# Side-chain swaps in a nanobody against a BrnT family toxin

The target was a bacterial BrnT family toxin.

Target sequence: MPDVNHILNEILFEWDSRKATTNLRKHGVRLELACEVFFDPFLYVVDEHEYVADELREKVIGLTRDWQLIFVVYVMREDRIRLVSAREATAAERMLYENQ

Starting nanobody, numbered sequentially along the chain: EVQLVESGGGLVQPGGSLRLSCAASGFFFMVYPMSWVRQAPGKGLEWVATISGISGFTYYVDSVKGRFTISRDNAKKSLYLQMNSLRAEDTAVYYCARLNHFPRFGEDVSNFEHRGQGTLVTVSS

Predicted complex (target, then binder):
């Protein structure tokens, strides 16, 4: 399965190309757009941890450059960020982000 | 498991400088905002400075602006506080703290989930 590599602001992001296609179909969000969230100074780390196949998955909520609020699931690799999925934040998640 | 270890404290004369370090492990350091907080003898915790994750945005308490610089090295998983023009009122135990979000203006930042054991800075003649 080919991985996609994407560099934004000198940070290397990666994802599975088939998962990116599924994510776009299911959620209407391109993973390239989701990368922007990591540069939101107000990025919110959701205090919920999940291990899948011995990899720690973390969750963040943040704004894209065009002001979309996105919920992102990712895994940190040593020198890169691997995106698992991304979707628009729910109303409850927006409240969490805004009422910090 | 989250671990934060502060170092670099010591005794220094007024007007002197110190550089504090914090070694982080057990979490994805580069994504998390990080803060320095301090506790003077007989007082509560006081927020000093925060730096955001990847974006590197900084924010300082007014009393240290122009004198202190917070920075991070994400490759080394390290947080720093460069303290210049030190004053007696900077005497405190300094703690490194991990946050889940960058604090909004006016938000109470004294309640930290994860912090280290601290490093003592004494500014005295």
């Amino acid at each position: 399965m080919p991985d996609v590599n994407h560099i934004l602001n000198e940070i290397l992001f990666e994802w599975d190309s088939r998962k990116a296609t599924t994510n776009l179909r299911k959620h209407g969000v391109r993973l390239e757009l989701a990368c922007e969230v990591f540069f939101d100074p107000f990025l919110y780390v959701v205090d919920e941890h999940e291990y899948v196949a011995d990899e720690l998955r973390e969750k963040v909520i943040g704004l894209t450059r065009d002001w979309q609020l996105i919920f992102v699931v990712y895994v940190m690799r040593e020198d890169r960020i691997r995106l698992v999925s991304a979707r628009e934040a729910t109303a409850a998640e927006r409240m969490l982000y805004e009422n910090q | 498991e989250v671990q934060l270890v502060e170092s670099g404290g010591g005794l220094v004369q007024p007007g002197g400088s110190l550089r504090l370090s914090c070694a982080a492990s057990g979490f994805f350091f580069m994504v998390y905002p990080m803060s320095w907080v301090r506790q003077a003898p007989g007082k509560g915790l006081e927020w000093v400075a925060t730096i955001s994750g990847i974006s590197g945005f900084t924010y300082y308490v007014d009393s240290v602006k122009g004198r202190f610089t917070i920075s991070r090295d994400n490759a080394k998983k390290s947080l720093y506080l460069q303290m210049n023009s030190l004053r007696a009122e900077d005497t405190a135990v300094y703690y490194c703290a991990r946050l889940n979000h960058f604090p909004r203006f006016g938000e109470d930042v004294s309640n930290f989930e994860h912090r280290g054991q601290g490093t003592l800075v004494t500014v005295s003649s």

All structures here were computer models, and the effects on binding were predicted from them rather than measured.

## CDR1, CDR2 and the surface around the target's Phe38

The first variant swapped the nanobody's Val31 to Ile and Ile54 to Thr. In the starting design, the initial reference, Val31 lay against the target's Tyr74, and Ile54 against its Ile11, Phe38 and Phe39. Predicted affinity fell. Ile31 reached the target's Phe38, but Thr54 traded its packing with Ile11 and Phe38 for a hydrogen bond to the Phe38 backbone, and contacts with the target's Phe39, Pro41 and Glu58 disappeared elsewhere. A small polar residue probably covered this greasy patch poorly.

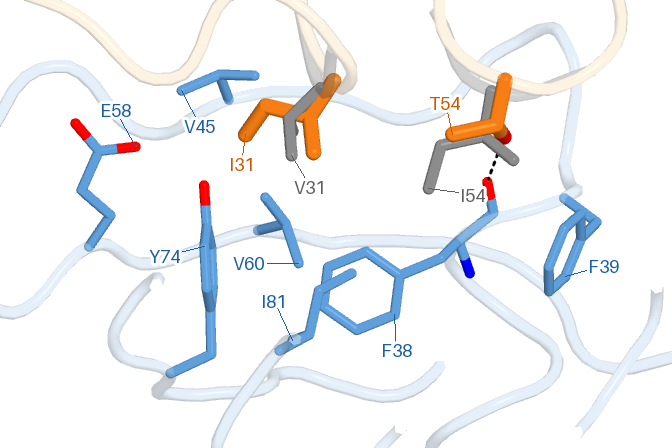
Val31 to Ile and Ile54 to Thr near Phe38, Phe39 and Tyr74, with old side chains gray, new ones orange and target residues blue. Throughout, dashed lines are the polar contacts of just the one model drawn; a bond that most other predictions lack is treated as absent in the text.

Next came Phe28 to Lys with Phe102 to Gly. Phe28 had touched the target's Glu58, Tyr74, Val75 and Met76, and Phe102 its Phe42. This variant ranked worse. Its placement on the target was uncertain, so the loss could not be traced to either missing ring.

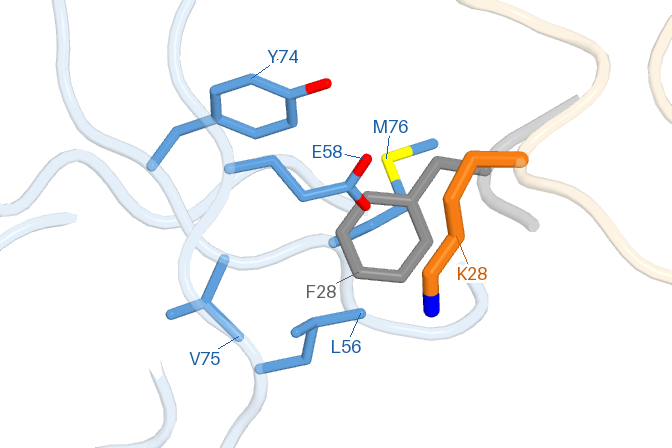
Phe28 to Lys beside the target's Glu58, Tyr74 and Met76.

Ser55 to Leu, His101 to Trp and Arg104 to Val were tried together. Ser55 had met the target's Phe39, His101 its Tyr44 and Gln100 (hydrogen-bonding to the latter), and Arg104 its Phe42 and Gln100. Predicted affinity fell steeply. No dependable binding geometry emerged, leaving added bulk and lost polar groups as guesses at the cause.

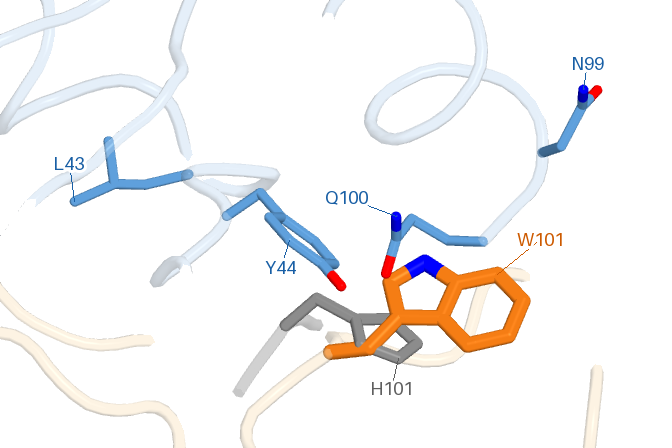
His101 to Trp, overlaid on the reference pose, near the target's Tyr44 and Gln100.

Another variant paired Val31 to Phe, at the contact with the target's Tyr74, with Glu107 to Ser, at a position lacking a steady partner. It ranked far worse. The model could not place it reliably, though a phenyl ring may have been too large for position 31.

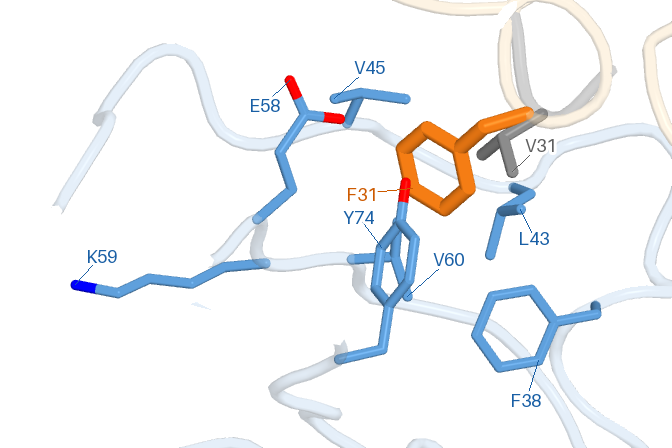
Val31 to Phe, overlaid on the reference pose, among the target's Phe38, Val60 and Tyr74.

Phe28 to Leu, Ser52 to Met and Ser55 to Arg altered residues that had rested on the target's Met76 region, Pro41 and Phe39, respectively. The result was a large fall in predicted affinity. With the pose unresolved, contacts offered no explanation.

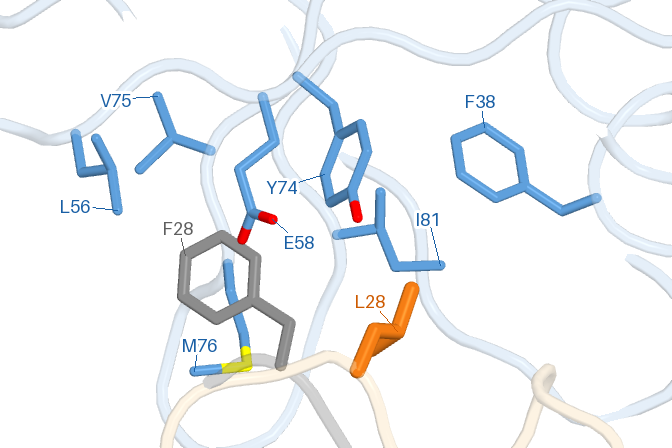
Phe28 to Leu near the target's Glu58, Tyr74 and Met76.

Ser52 to Met was then combined with Tyr32 to Asp and Ile54 to Leu. Ser52 had touched the target's Pro41 and Ile54 its Phe38 patch, while Tyr32 lay against its Val45 and hydrogen-bonded to its Glu58. The ranking was about level, and the reference stayed. Met52 spread across the target's Pro41, Phe42 and Leu43, Leu54 kept the same partners, and the nanobody's Pro33 and Tyr59 gained contacts. However, Asp32 put a negative charge near the target's Glu58, and the nanobody's Phe28 lost some packing. Gains and losses may have cancelled.

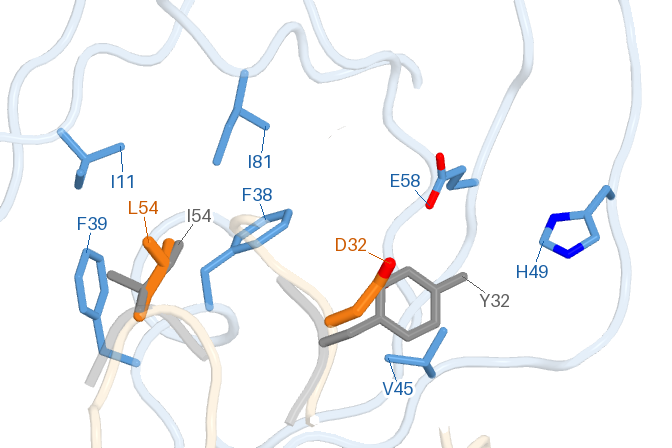
Ile54 to Leu and Tyr32 to Asp, with the target's Ile11, Phe38, Phe39 and Glu58.

Val31 to Ile with Ile54 to Leu revisited the residues facing the target's Tyr74 and its Ile11, Phe38 and Phe39. Predicted affinity rose, and this variant became the reference. Ile31 added the target's Phe38 to its partners, while Leu54 held the existing ones. Leucine branches farther from the backbone than isoleucine, so it may have fitted the same surface more comfortably.

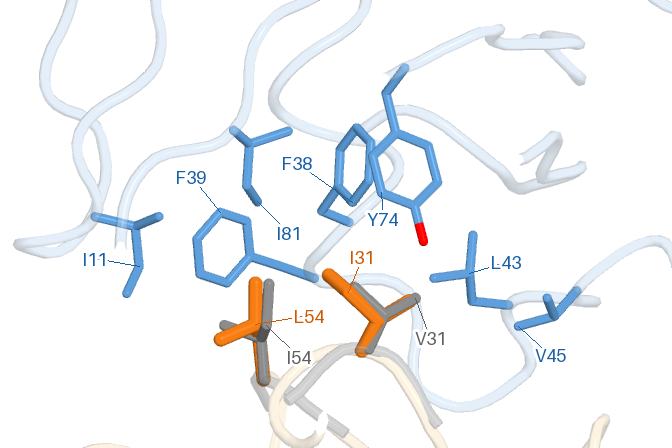
Val31 to Ile and Ile54 to Leu against the target's Ile11, Phe38, Phe39 and Tyr74.

From there, Ile31 to Val was paired with Phe57 to Val. Ile31 had touched the target's Phe38 and Tyr74, and Phe57 its Pro41. Predicted affinity was essentially unchanged, so the reference was kept. Both valines preserved those contacts. This hinted that Leu54 had mattered more than Ile31 in the preceding gain, although neither was tested alone.

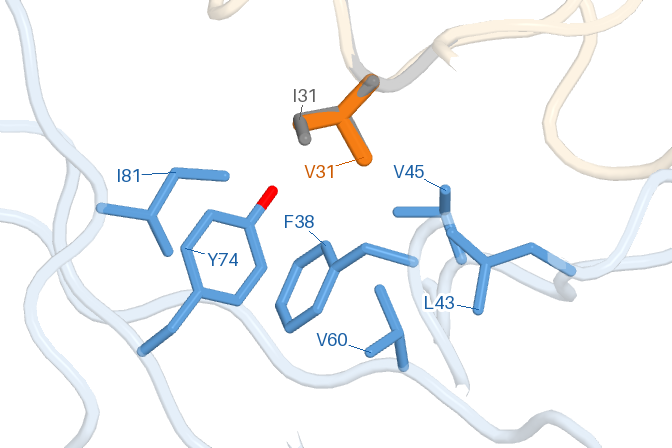
Ile31 to Val beside the target's Phe38 and Tyr74.

## CDR3 along the target's Val45 strand, and neighbouring loops

Leu54 to Ile came next, with Asn100 to Thr and Phe102 to Tyr. Leu54 had covered the target's Phe38 patch and Phe102 its Phe42. Asn100 had made a backbone-to-backbone hydrogen bond with the target's Val45 and another bond to its Asp47. The variant ranked worse. Thr100 kept the backbone bond but lost Asp47, and Ile54 had unchanged partners. Tyr102 added the target's Pro41 and bonded through its own backbone to the target's Gln100. The missing Asp47 bond or the shape of isoleucine may have outweighed these additions.

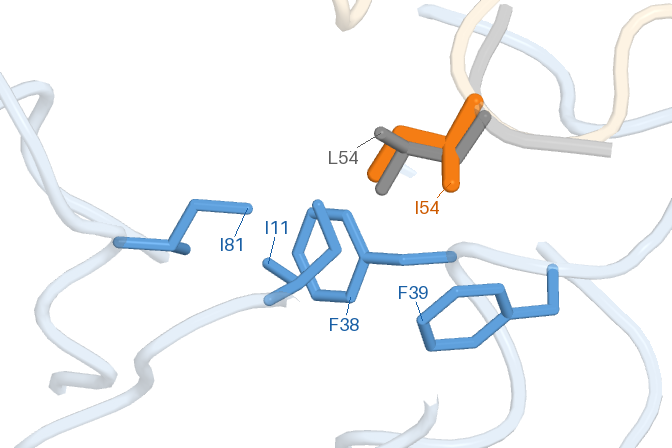
Leu54 to Ile against the target's Ile11, Phe38 and Phe39.

Within CDR3, Asn100 to Val, His101 to Gly and Glu113 to Asp were made together. Asn100 had bonded to the target's Val45 and Asp47, His101 had touched its Tyr44 and Gln100, and Glu113 had sat near the similarly charged Asp47. Predicted affinity fell sharply. The pose was uncertain; perhaps removing adjacent polar side chains loosened the loop from the strand.

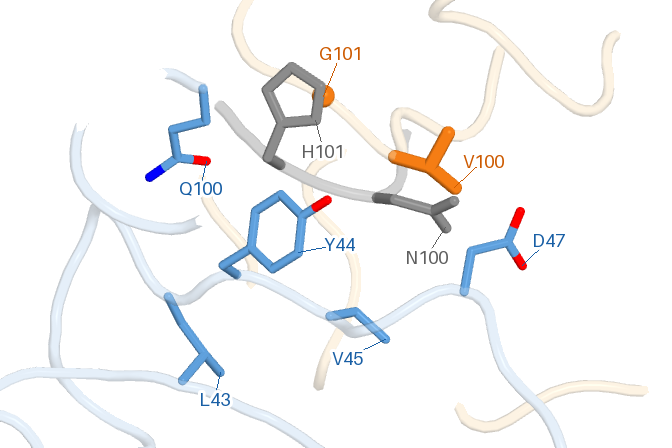
Asn100 to Val and His101 to Gly, overlaid on the reference pose, near the target's Tyr44, Val45 and Asp47.

Asn100 to Leu and His101 to Ile changed the same strand-facing pair, alongside Leu54 to Val on the target's Phe38 patch. This combination ranked far worse and gave no trustworthy pose. Plausibly, valine was too short at 54, or a purely hydrophobic pair suited the strand's polar groups poorly.

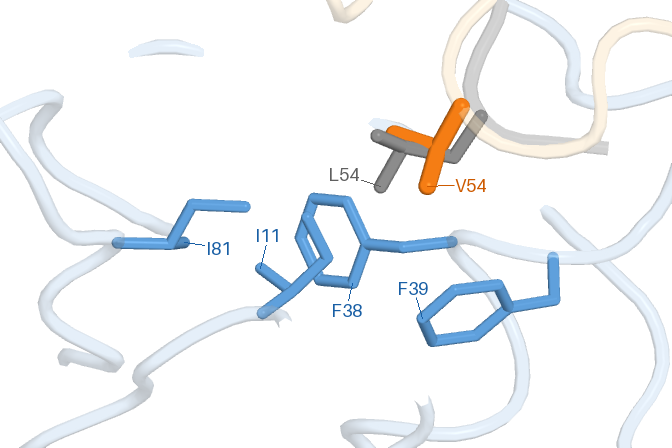
Leu54 to Val near the target's Ile11, Phe38 and Phe39.

Phe28 to Leu and Ser55 to Arg returned, now with Ser52 intact. Phe28 had contacted the target's Glu58, Tyr74 and Met76, and Ser55 its Phe39 and Pro41. Predicted affinity fell a long way. No reliable contacts could be read, but every variant with a bulky residue at 55 had fared badly, suggesting limited room there.

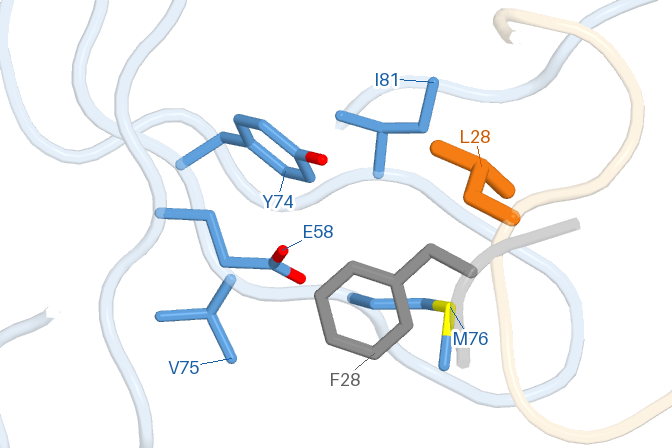
Phe28 to Leu beside the target's Glu58, Tyr74 and Met76.

The following variant carried Ile31 to Trp, Asn100 to Ile and Arg104 to Ser. Ile31 had met the target's Phe38 and Tyr74, Asn100 its Val45 and Asp47, and Arg104 its last residues, bonding to the backbone of Glu98 and Gln100. The ranking was far worse. The model found no convincing arrangement; crowding by tryptophan and loss of the arginine's bonds were both possible causes.

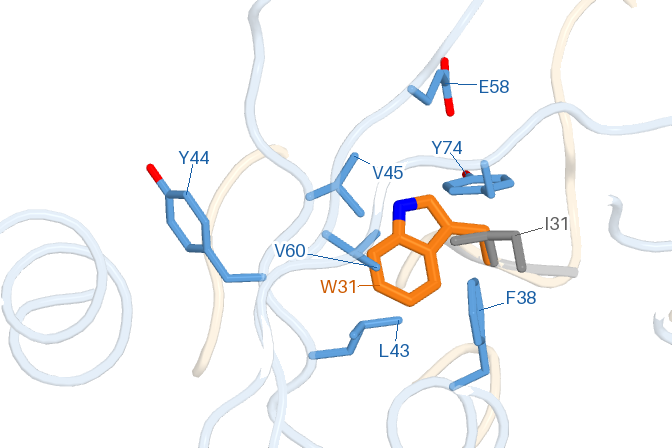
Ile31 to Trp, overlaid on the reference pose, among the target's Phe38, Val45 and Tyr74.

## The flanks at the target's Met76 and Phe42

Phe28 to Ser was combined with His101 to Asn and Gly106 to Leu. Phe28 had lain across the target's Glu58, Tyr74 and Met76, and His101 against its Tyr44 and Gln100; Gly106 had no regular partner. The variant ranked better and became the reference. Ser28 hydrogen-bonded to Glu58 while still touching Met76, which the nanobody's Ile31 now also reached. Asn101 kept Tyr44 and bonded to the target's Val45 backbone, and Leu106 made no steady contact. The new bonds may have compensated for those lost from the nanobody's Tyr32 to Glu58 and from its Asn100 to Val45, but no single swap could be credited.

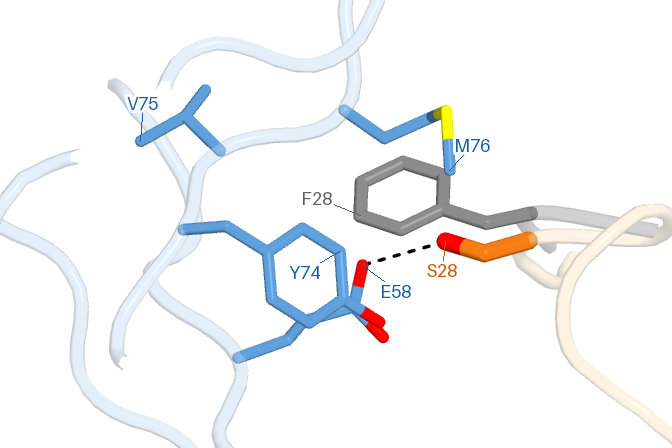
Phe28 to Ser near the target's Glu58 and Met76.

Tyr32 to Val, Phe57 to Ser and Phe102 to Ile replaced rings that had rested on the target's Val45, Pro41 and Phe42, respectively. Predicted affinity fell heavily. The pose was too uncertain to interpret, though shrinking all these side chains at once may have removed too much packing.

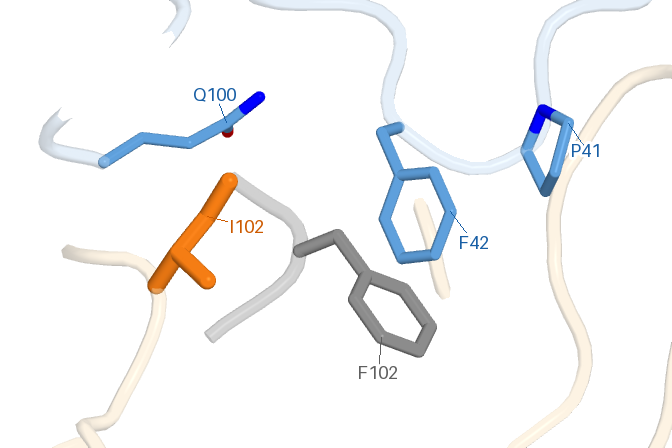
Phe102 to Ile, overlaid on the reference pose, near the target's Pro41, Phe42 and Gln100.

Met30 to Leu was tried with Asn100 to Val. Met30 had reached the target's Met76 and Ile81, whereas Asn100 by now only grazed its Val45. The pair ranked worse. Leu30 kept Met76 but lost Ile81, and Val100 remained a marginal contact. Methionine's longer reach may have mattered, or asparagine may have supported the shape of CDR3.

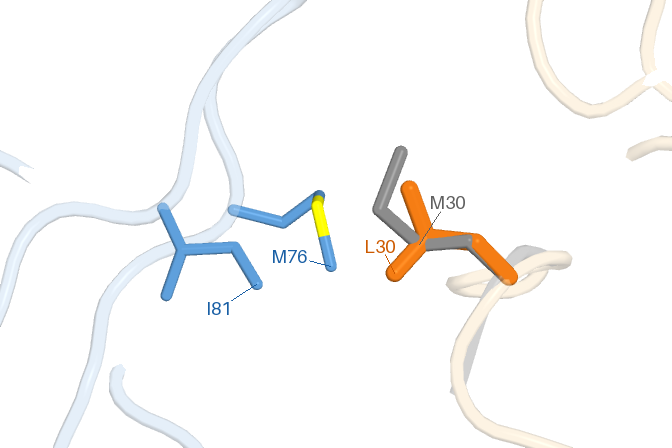
Met30 to Leu beside the target's Met76 and Ile81.

Pro33 to Ala, Phe102 to Gly and Val109 to Leu followed. Of the old residues, only Phe102 had a steady partner, the target's Phe42. Predicted affinity rose, making this the new reference. Ala33 and Leu109 formed no lasting contacts, and Gly102 merely brushed the target's Leu43 and Gln100. The gains appeared next door: the nanobody's Pro103 took over Phe42, and its Asn101 added a backbone-to-backbone bond with the target's Val45 and a bond to Asp47. Glycine may have let the loop settle closer. Since it had also appeared in a worse variant, with Lys28, any benefit probably depended on the accompanying residues.

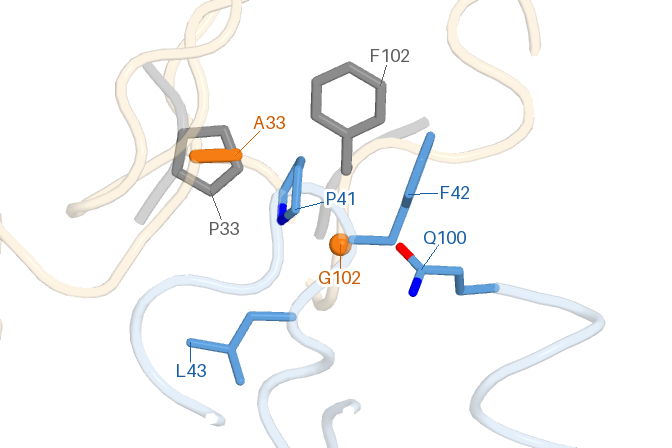
Phe102 to Gly and Pro33 to Ala, with the target's Phe42, Leu43 and Gln100.

Ile31 to Val was then paired with Arg104 to Ile. Ile31 had touched the target's Phe38, Tyr74 and Met76, while Arg104 had lain on its Phe42 and Gln100 and bonded to Gln100 and the Tyr97 backbone. Predicted affinity fell. Val31 lost Met76, Ile104 kept the packing without the bonds, and the nanobody's Asn101 lost its bonds to the target's Val45 and Asp47. New contacts from CDR3 to Gln100 apparently did not make up for this.

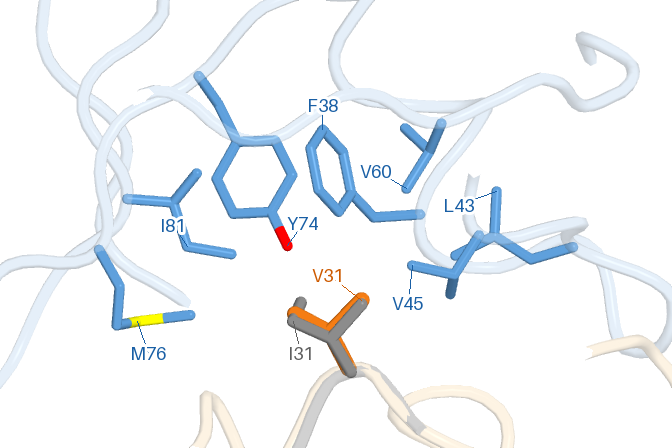
Ile31 to Val among the target's Phe38, Tyr74 and Met76.

## The interface as a whole

The best design ranked far better than the start and had a confidently modelled interface. It carried Phe28 to Ser, Val31 to Ile, Pro33 to Ala, Ile54 to Leu, His101 to Asn, Phe102 to Gly, Gly106 to Leu and Val109 to Leu.

Final nanobody: EVQLVESGGGLVQPGGSLRLSCAASGFSFMIYAMSWVRQAPGKGLEWVATISGLSGFTYYVDSVKGRFTISRDNAKKSLYLQMNSLRAEDTAVYYCARLNNGPRFLEDLSNFEHRGQGTLVTVSS

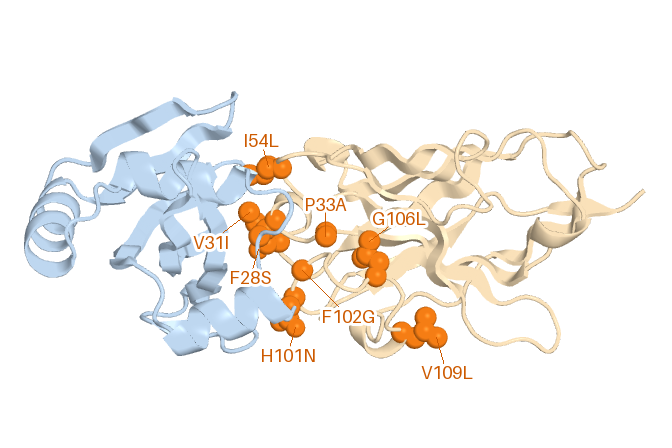
The final complex, with the target pale blue, the nanobody pale orange and side chains that differ from the start as orange spheres.

The predictions favored medium-sized aliphatic side chains on the target's hydrophobic face: the binder's Leu54 against Ile11, Phe38 and Phe39, and its Ile31 against Phe38, Tyr74 and Met76. Around these, the binder retained Met30, Tyr32, a small Ser55 and Phe57, facing the target's Met76, Val45, Phe39 and Pro41, respectively.

At the polar sites, they favored hydrogen-bonding side chains: Ser28 for the target's Glu58, Asn101 for its Val45 backbone and Asp47, and Arg104 for its C-terminal end. In that setting a flexible Gly102 suited the binder, with Pro103 covering the target's Phe42.

The predictions disfavored variants with aromatics at binder position 31, threonine or valine at 54, bulky residues at 55, hydrophobic replacements at 100 or 101, or no arginine at 104. Because the swaps always came in groups, each of these preferences remained an inference from combinations.